# Shaping a nanobody against a Wbl-type protein

The target is a 4Fe-4S Wbl-type domain-containing protein from Cellulomonadaceae.

Target sequence: MSADRAEARRALLDLLDAHDTAGRPIPCRQDPDPAWTSDEPEDQAVAARLCARCPALDQCRAYGTAFPKECGVYGGETEFDRRKRARKAG

Starting nanobody, numbered sequentially along the chain: QVQLVESGGGSVQAGGSLRLSCAASGYTDDITRIAWFRQAPGKGDERVAVIIPLLGATNYADSVKGRFTISQDNAKNTVYLQMNSLKPEDTALYYCASTDYESSDDDYYNWGQGTQVTVSS

Predicted starting complex, target first:
Amino acid sequence: MSADRAEARRALLDLLDAHDTAGRPIPCRQDPDPAWTSDEPEDQAVAARLCARCPALDQCRAYGTAFPKECGVYGGETEFDRRKRARKAG
Amino acid sequence: QVQLVESGGGSVQAGGSLRLSCAASGYTDDITRIAWFRQAPGKGDERVAVIIPLLGATNYADSVKGRFTISQDNAKNTVYLQMNSLKPEDTALYYCASTDYESSDDDYYNWGQGTQVTVSS
Repeated sequence: MSADRAEARRALLDLLDAHDTAGRPIPCRQDPDPAWTSDEPEDQAVAARLCARCPALDQCRAYGTAFPKECGVYGGETEFDRRKRARKAG
Repeated sequence: QVQLVESGGGSVQAGGSLRLSCAASGYTDDITRIAWFRQAPGKGDERVAVIIPLLGATNYADSVKGRFTISQDNAKNTVYLQMNSLKPEDTALYYCASTDYESSDDDYYNWGQGTQVTVSS
């Protein structure tokens, strides 16, 4: 695993934990009902809309953009959208 | 490479509880997703719970929603499955599996050997 991803992963994890400690809700940690990890793109896309309320929205989105092979929803973008974007950019 | 080892299986009566553990070792930062699967006799595999360790995001199969809880302790590289209100239908071999960041498809490449759960009426 690249050192760049490991550092970025740690930074995002620390940010999410800080918001939890401060009592600011993180939708994907708080509510398991949405299909955050569904194999169905439409279901994951519905869950992704809840990220608009997340205090870590921008930094989470930036992580997903930098590391497009990550699983799940990052900053309102599904893993399927990120992989599609990466193919078009190449 | 990642290794996964399950523990915590056993026999309980219906209505009882068990807590399974899935201990990960090796290149654990490569893990993007961990899931608990189960295989009952004469049935195919069922993915019952999923967690994305970085985010803490979780999902459950309808068959276990409200009864099973997946959780983690990142300091120990361990994922748990708390199983409450157990039914005879939950009898199965339970195993965990993970996906890795460098995988080009979403297939689970790392699999544990499994731990048996038996629920008596």

Nothing here is measured in the lab: structures and binding outcomes alike are computational predictions.

## The CDR2 loop

The first round makes the binder edit I52->Y, and predicted affinity falls steeply. The isoleucine rests against T37 and C71 in the target's loops, whereas the tyrosine variant cannot be placed reliably. A large ring probably does not fit there.

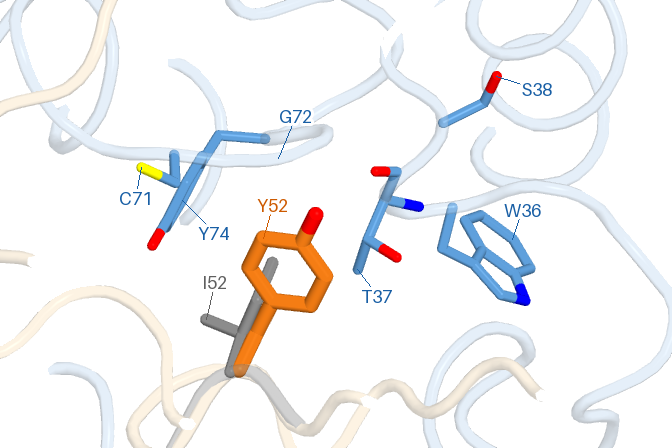
I52->Y overlaid on the earlier pose, with the old side chain gray, the new one orange, and target residues including T37 and C71 blue. Dashes in these pictures mark polar contacts in a single prediction; the discussion ignores those that don't recur across predictions.

Next, V50->S, L55->I, G56->D and N59->F together score far below the starting design. Binder N59 originally hydrogen-bonds to the target backbone at P32, P34, W36 and T37, which a phenylalanine side chain cannot do. That is a plausible cost, but with four edits and no dependable pose, the cause stays open.

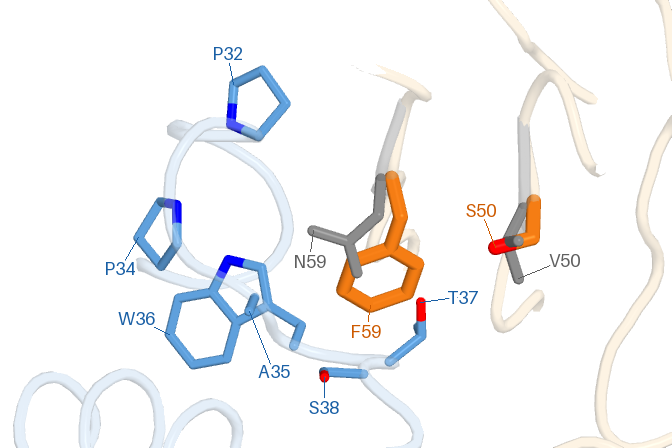
N59->F and V50->S overlaid on the earlier pose, beside target P32, P34, W36 and T37.

With L54->Y, predicted affinity drops sharply. The leucine nestles among the target's helical residues R9, L12, L13 and Y63 and its loop residue Y74. The variant docks differently, its tyrosine only grazing target Q59 and A62, which suggests that this largely greasy pocket cannot accommodate it.

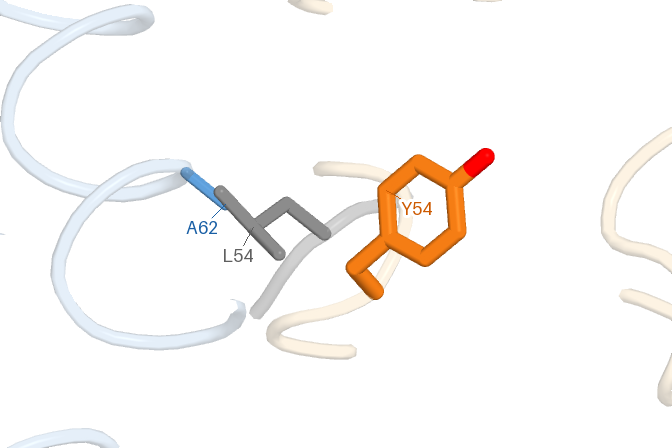
L54->Y near target A62, with the old binder overlaid on the new pose.

## CDR3 and the target's charged residues

The CDR3 edit D106->S scores above the starting design. The aspartate forms a salt bridge with target R83 but also sits near the negative charge of target E79. Serine gives up the bridge and hydrogen-bonds to E79, while binder T99 gains contact with target C71. Relief of repulsion likely outweighs the lost bridge, and this becomes the best design so far.

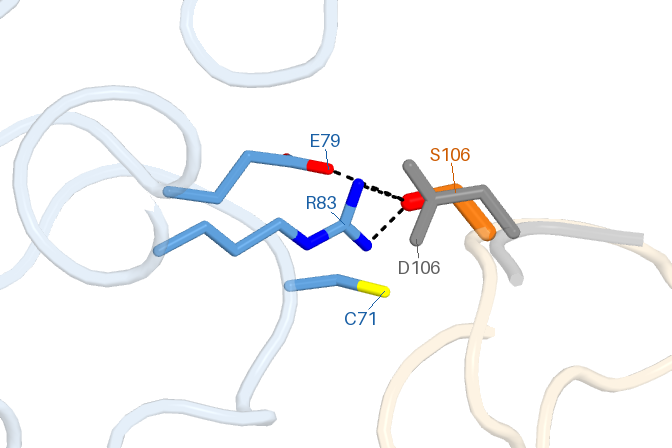
D106->S with target C71, E79 and R83.

## Across the binding loops

Combining D30->N, L54->F, G56->D and Y101->L puts the variant far below the best design so far. The pose shifts: binder F54 lies against target R5, A6, R9 and E70, away from the pocket's leucines, and binder L101 lacks the tyrosine's packing on target F67 and E70. Either loss could matter.

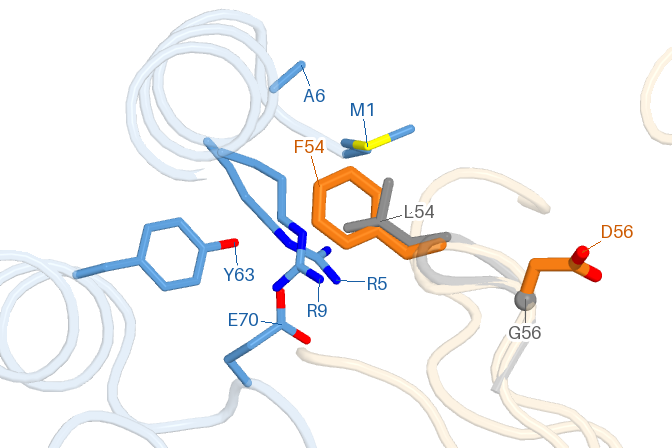
L54->F and G56->D with target R5, A6, R9 and E70, the old binder overlaid on the new pose.

Predicted affinity falls a long way with R33->F in CDR1. The arginine pairs with target D39 and leans on target C71. Phenylalanine has no charge to offer, and it ends up against target A66 and F67 in a different pose. The salt bridge may help set the nanobody's orientation.

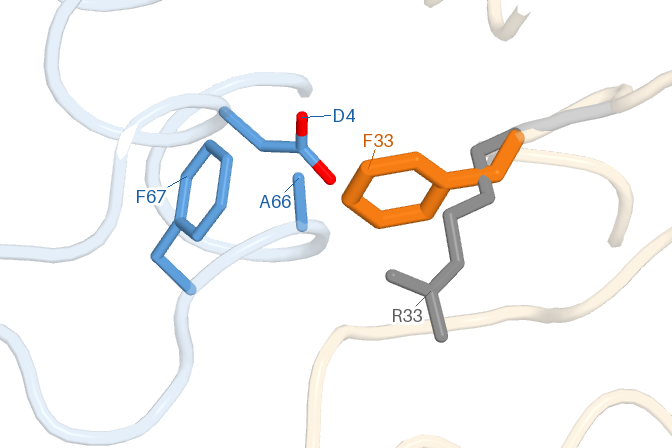
R33->F with target A66 and F67, the old binder overlaid on the new pose.

In CDR2, I52->F scores far below the best design so far. The binder shifts, the phenylalanine finds no lasting partner, and binder V50 and A57 lose their packing too. Since tyrosine also fares badly here, the likely problem is the ring's bulk rather than the hydroxyl.

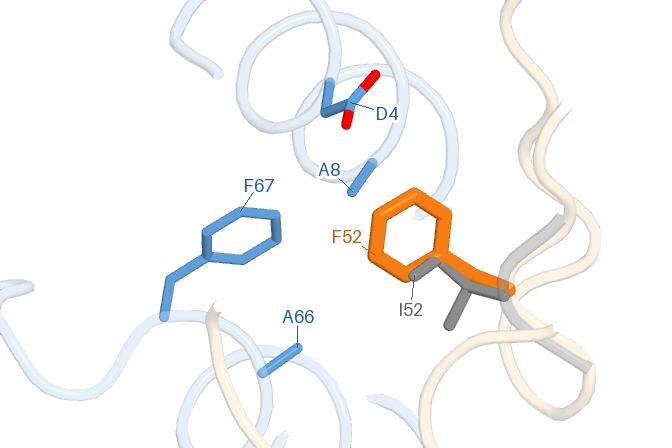
I52->F with target D4, A8, A66 and F67, the old binder overlaid on the new pose.

The next round brings I34->M, Y101->F, E102->S and S104->D, and predicted affinity rises. Binder F101 keeps the tyrosine's contacts with target R5, F67, K69 and E70. Position 102 trades its salt bridge with target K69 for a backbone hydrogen bond, and D104 gains a backbone hydrogen bond to target R83. Binder M34 makes no sustained contact.

Elsewhere, binder T32 gains hydrogen bonds to target E70 and C71, and S103 to target K69, while S106 loses its bond to target E79. No single edit can claim the gain. All four join D106->S in the best design so far.

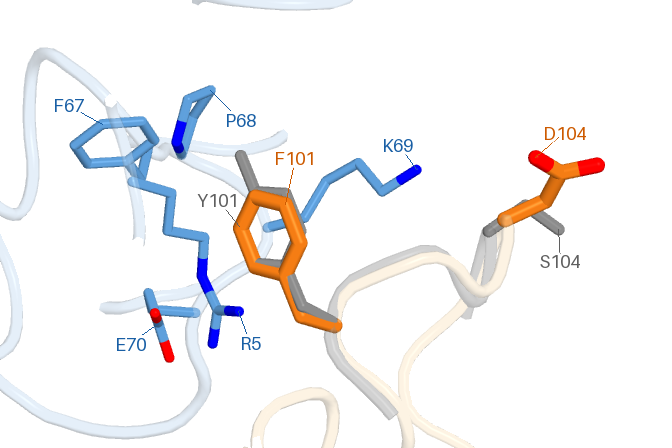
Y101->F and S104->D with target R5, F67, K69 and E70.

## The helical pocket and the loop around target C71

Together, T32->E, L54->K, L55->F and T58->P send predicted affinity steeply down. No trustworthy pose emerges, so only the old contacts offer clues. Glutamate would put a negative charge where threonine bonds to target E70, and lysine would bring a positive one into the greasy pocket beside target R9.

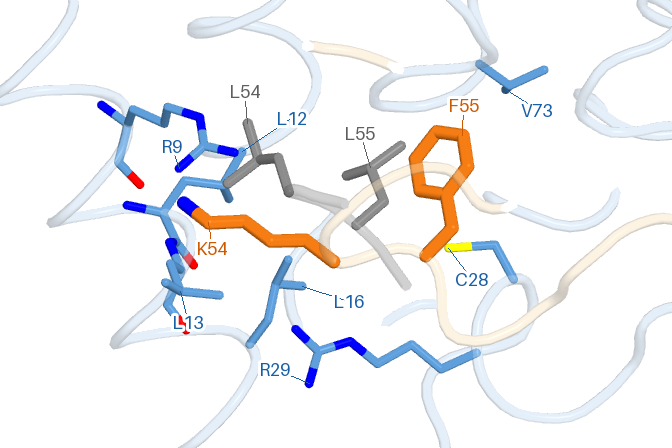
L55->F and L54->K overlaid on the earlier pose, near target R9, L12, L13 and R29.

On its own, L54->W scores far below the best design so far. Tryptophan keeps much of the pocket and hydrogen-bonds to target E70, but loses target L12. Although new polar contacts appear elsewhere, binder T32 loses its hydrogen bonds and R33 its bridge to target D39. The larger ring seems to fit only by disturbing the surrounding interface.

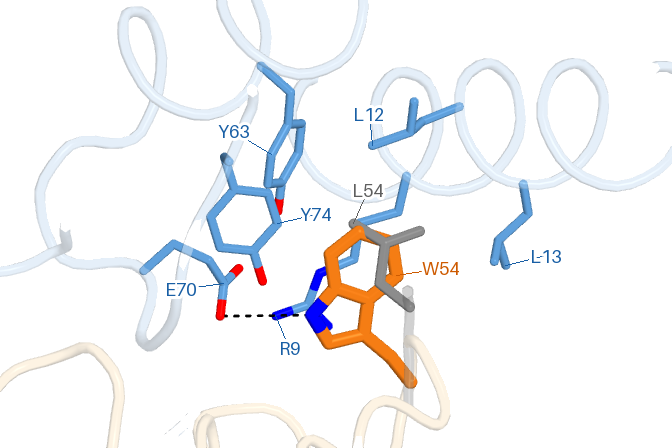
L54->W among target R9, L12, L13, Y63, E70 and Y74.

A round of T32->F, F101->Y, D105->P and S106->D lowers predicted affinity greatly. Binder F32 touches target C71 and Y74 without threonine's hydrogen bonds, and framework R47 loses its salt bridge to target D39. Binder P105 meets target C71, Y101 keeps the same partners, and D106 has no stable contact. Position 32 is a reasonable suspect, though it is not isolated.

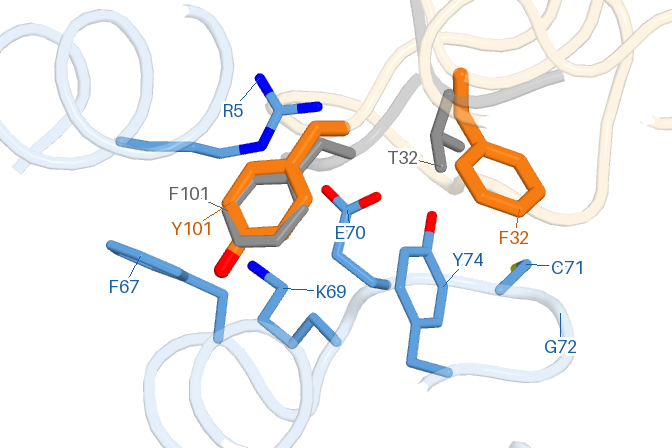
F101->Y and T32->F with target F67, E70, C71 and Y74.

The chemically mild set D30->E, I52->V, L54->I and D105->E scores far below the best design so far. The shorter valine only brushes target T37 and C71, the isoleucine at 54 misses target L13 and Y74, and binder T32 loses its hydrogen bonds. Shape appears to matter here as well as greasiness.

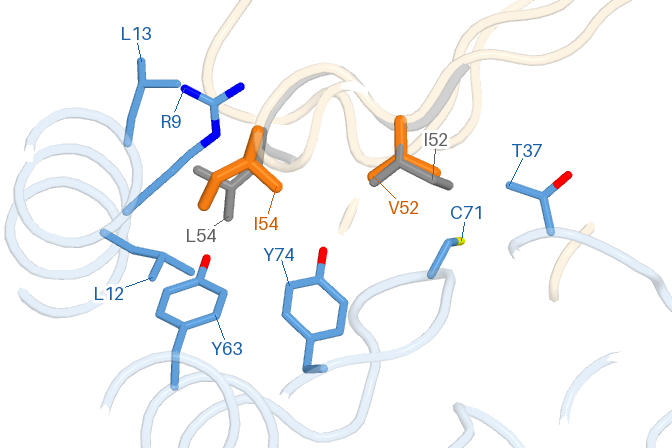
L54->I and I52->V with target L13, T37, C71 and Y74.

When T32->F and F101->Y come with S103->D and D104->S, predicted affinity falls heavily. Binder F32 again packs without threonine's hydrogen bonds, and positions 103 and 104 lose their backbone bonds to target K69 and R83. Binder R33 and R47 also let go of target D39. The losses are too widespread to pin on one edit.

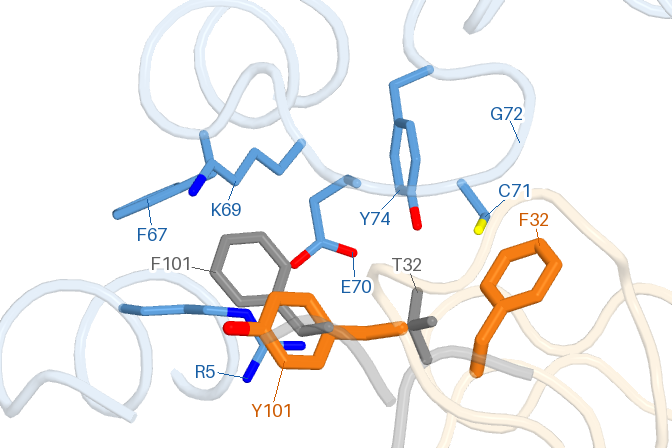
F101->Y and T32->F with target R5, E70, C71 and G72.

## CDR1 and CDR2, from rim to center

Alone, D30->E leaves predicted affinity about level. Either acid merely skims the target near R5. Binder D104 gains a salt bridge to target K69 as S103 loses its bond there. This suggests that D30->E does not drive the fall seen when it accompanies I52->V, L54->I and D105->E. The edit is not kept.

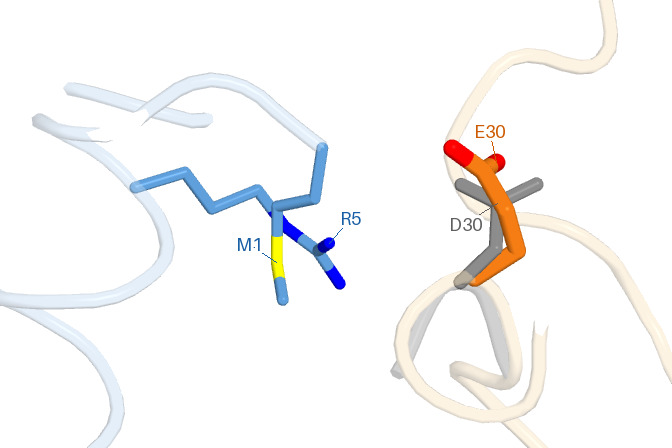
D30->E near target M1 and R5.

The CDR2 edits V50->L, P53->E, L54->F and L55->T land far below the best design so far. In a shifted pose, binder E53 forms salt bridges with target R5 and R9. However, binder F54 misses target L12 and Y63, T55 loses the leucine's hold on target R29 and Y74, and L50 hardly reaches target T37. The new charge pairs apparently cannot make up for the disrupted fit.

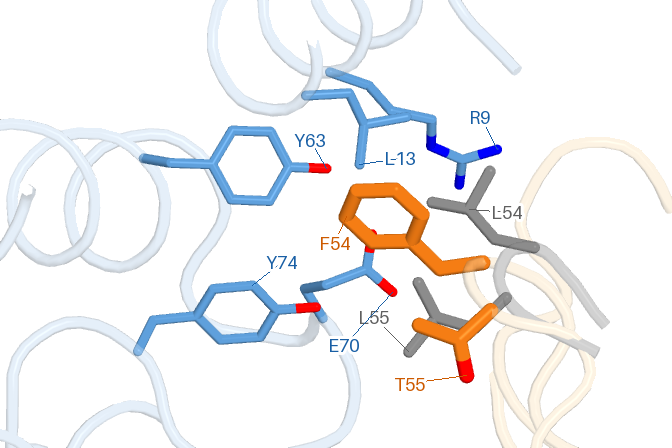
L54->F and L55->T with target R9, L13 and Y74, the old binder overlaid on the new pose.

Predicted affinity drops markedly with T32->M, I52->F, T58->F and D105->L. Binder F52 does contact target T37, C71 and G72 this time, and F58 meets target P32. Yet binder M32 lacks threonine's hydrogen bonds, and R47 loses target D39. Crowding and lost polar contacts may both contribute.

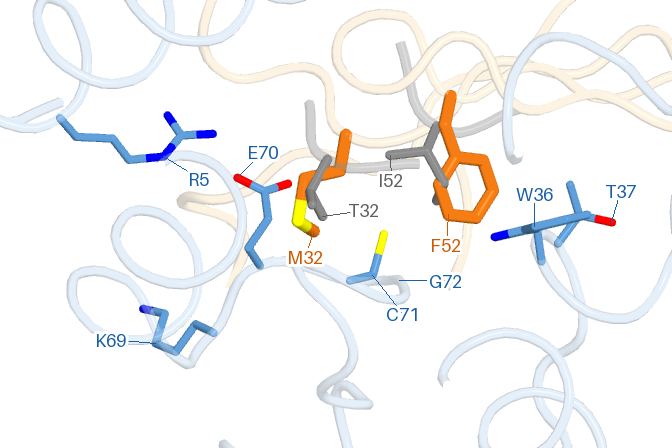
T32->M and I52->F with target T37, E70, C71 and G72.

With T58->A, the variant scores about even with the best design so far. Both residues lie just at the edge of target C28, P32 and W36, so the threonine side chain probably adds little. The edit is not carried forward.

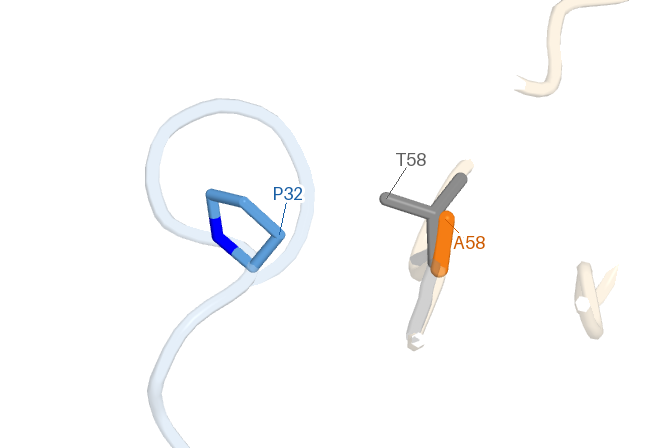
T58->A beside target P32.

## CDR3 against target F67

The edit F101->Q makes predicted affinity fall sharply. Glutamine hydrogen-bonds to target E70, but of the ring's packing against target R5, F67, K69 and E70, only that with R5 remains. Binder T32 and S102 also lose hydrogen bonds. A broad aromatic face seems to suit this patch better than a flexible polar chain.

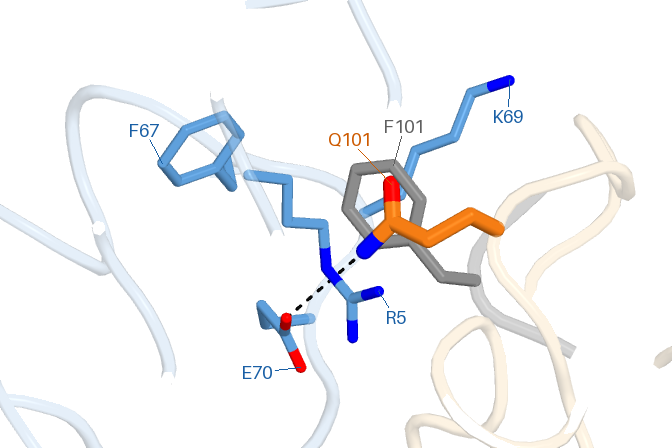
F101->Q with target R5, F67, K69 and E70.

## What the target wants

The best design overall carries I34->M, Y101->F, E102->S, S104->D and D106->S. Its predicted affinity is far above that of the start, and its interface is modelled with confidence.

Final sequence: QVQLVESGGGSVQAGGSLRLSCAASGYTDDITRMAWFRQAPGKGDERVAVIIPLLGATNYADSVKGRFTISQDNAKNTVYLQMNSLKPEDTALYYCASTDFSSDDSDYYNWGQGTQVTVSS

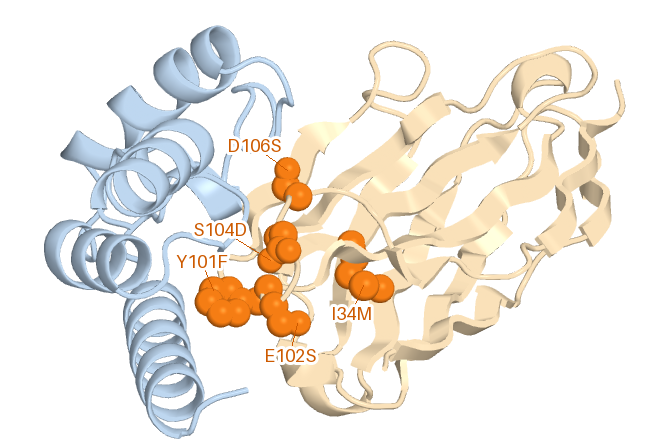
The final complex, with the target pale blue, the binder pale orange, and side chains that differ from the start as orange spheres.

The predictions favor precisely sized aliphatic side chains in CDR2: leucine at 54 for the target's helical pocket, and isoleucine at 52 against target T37 and C71. At binder position 101 they favor an aromatic ring, with phenylalanine and tyrosine able to make the same contacts.

Around these, the favored design keeps a polar network. Binder R33 and R47 pair with target D39, T32 bonds to target E70 and C71, and N59 bonds along the target loop from P32 to T37. The case for binder T32 and N59 rests on combined edits, and that for R47 on contacts alone. In CDR3, the predictions prefer neutral serine to aspartate at 106, near target E79, and the best design makes backbone bonds to target K69 and R83.

Binder positions 30 and 58 tolerate the mild single edits tried. What the predictions advise against is putting rings at 52 or 54, removing the charge at 33 or the ring at 101, and adding new contacts at the expense of this network.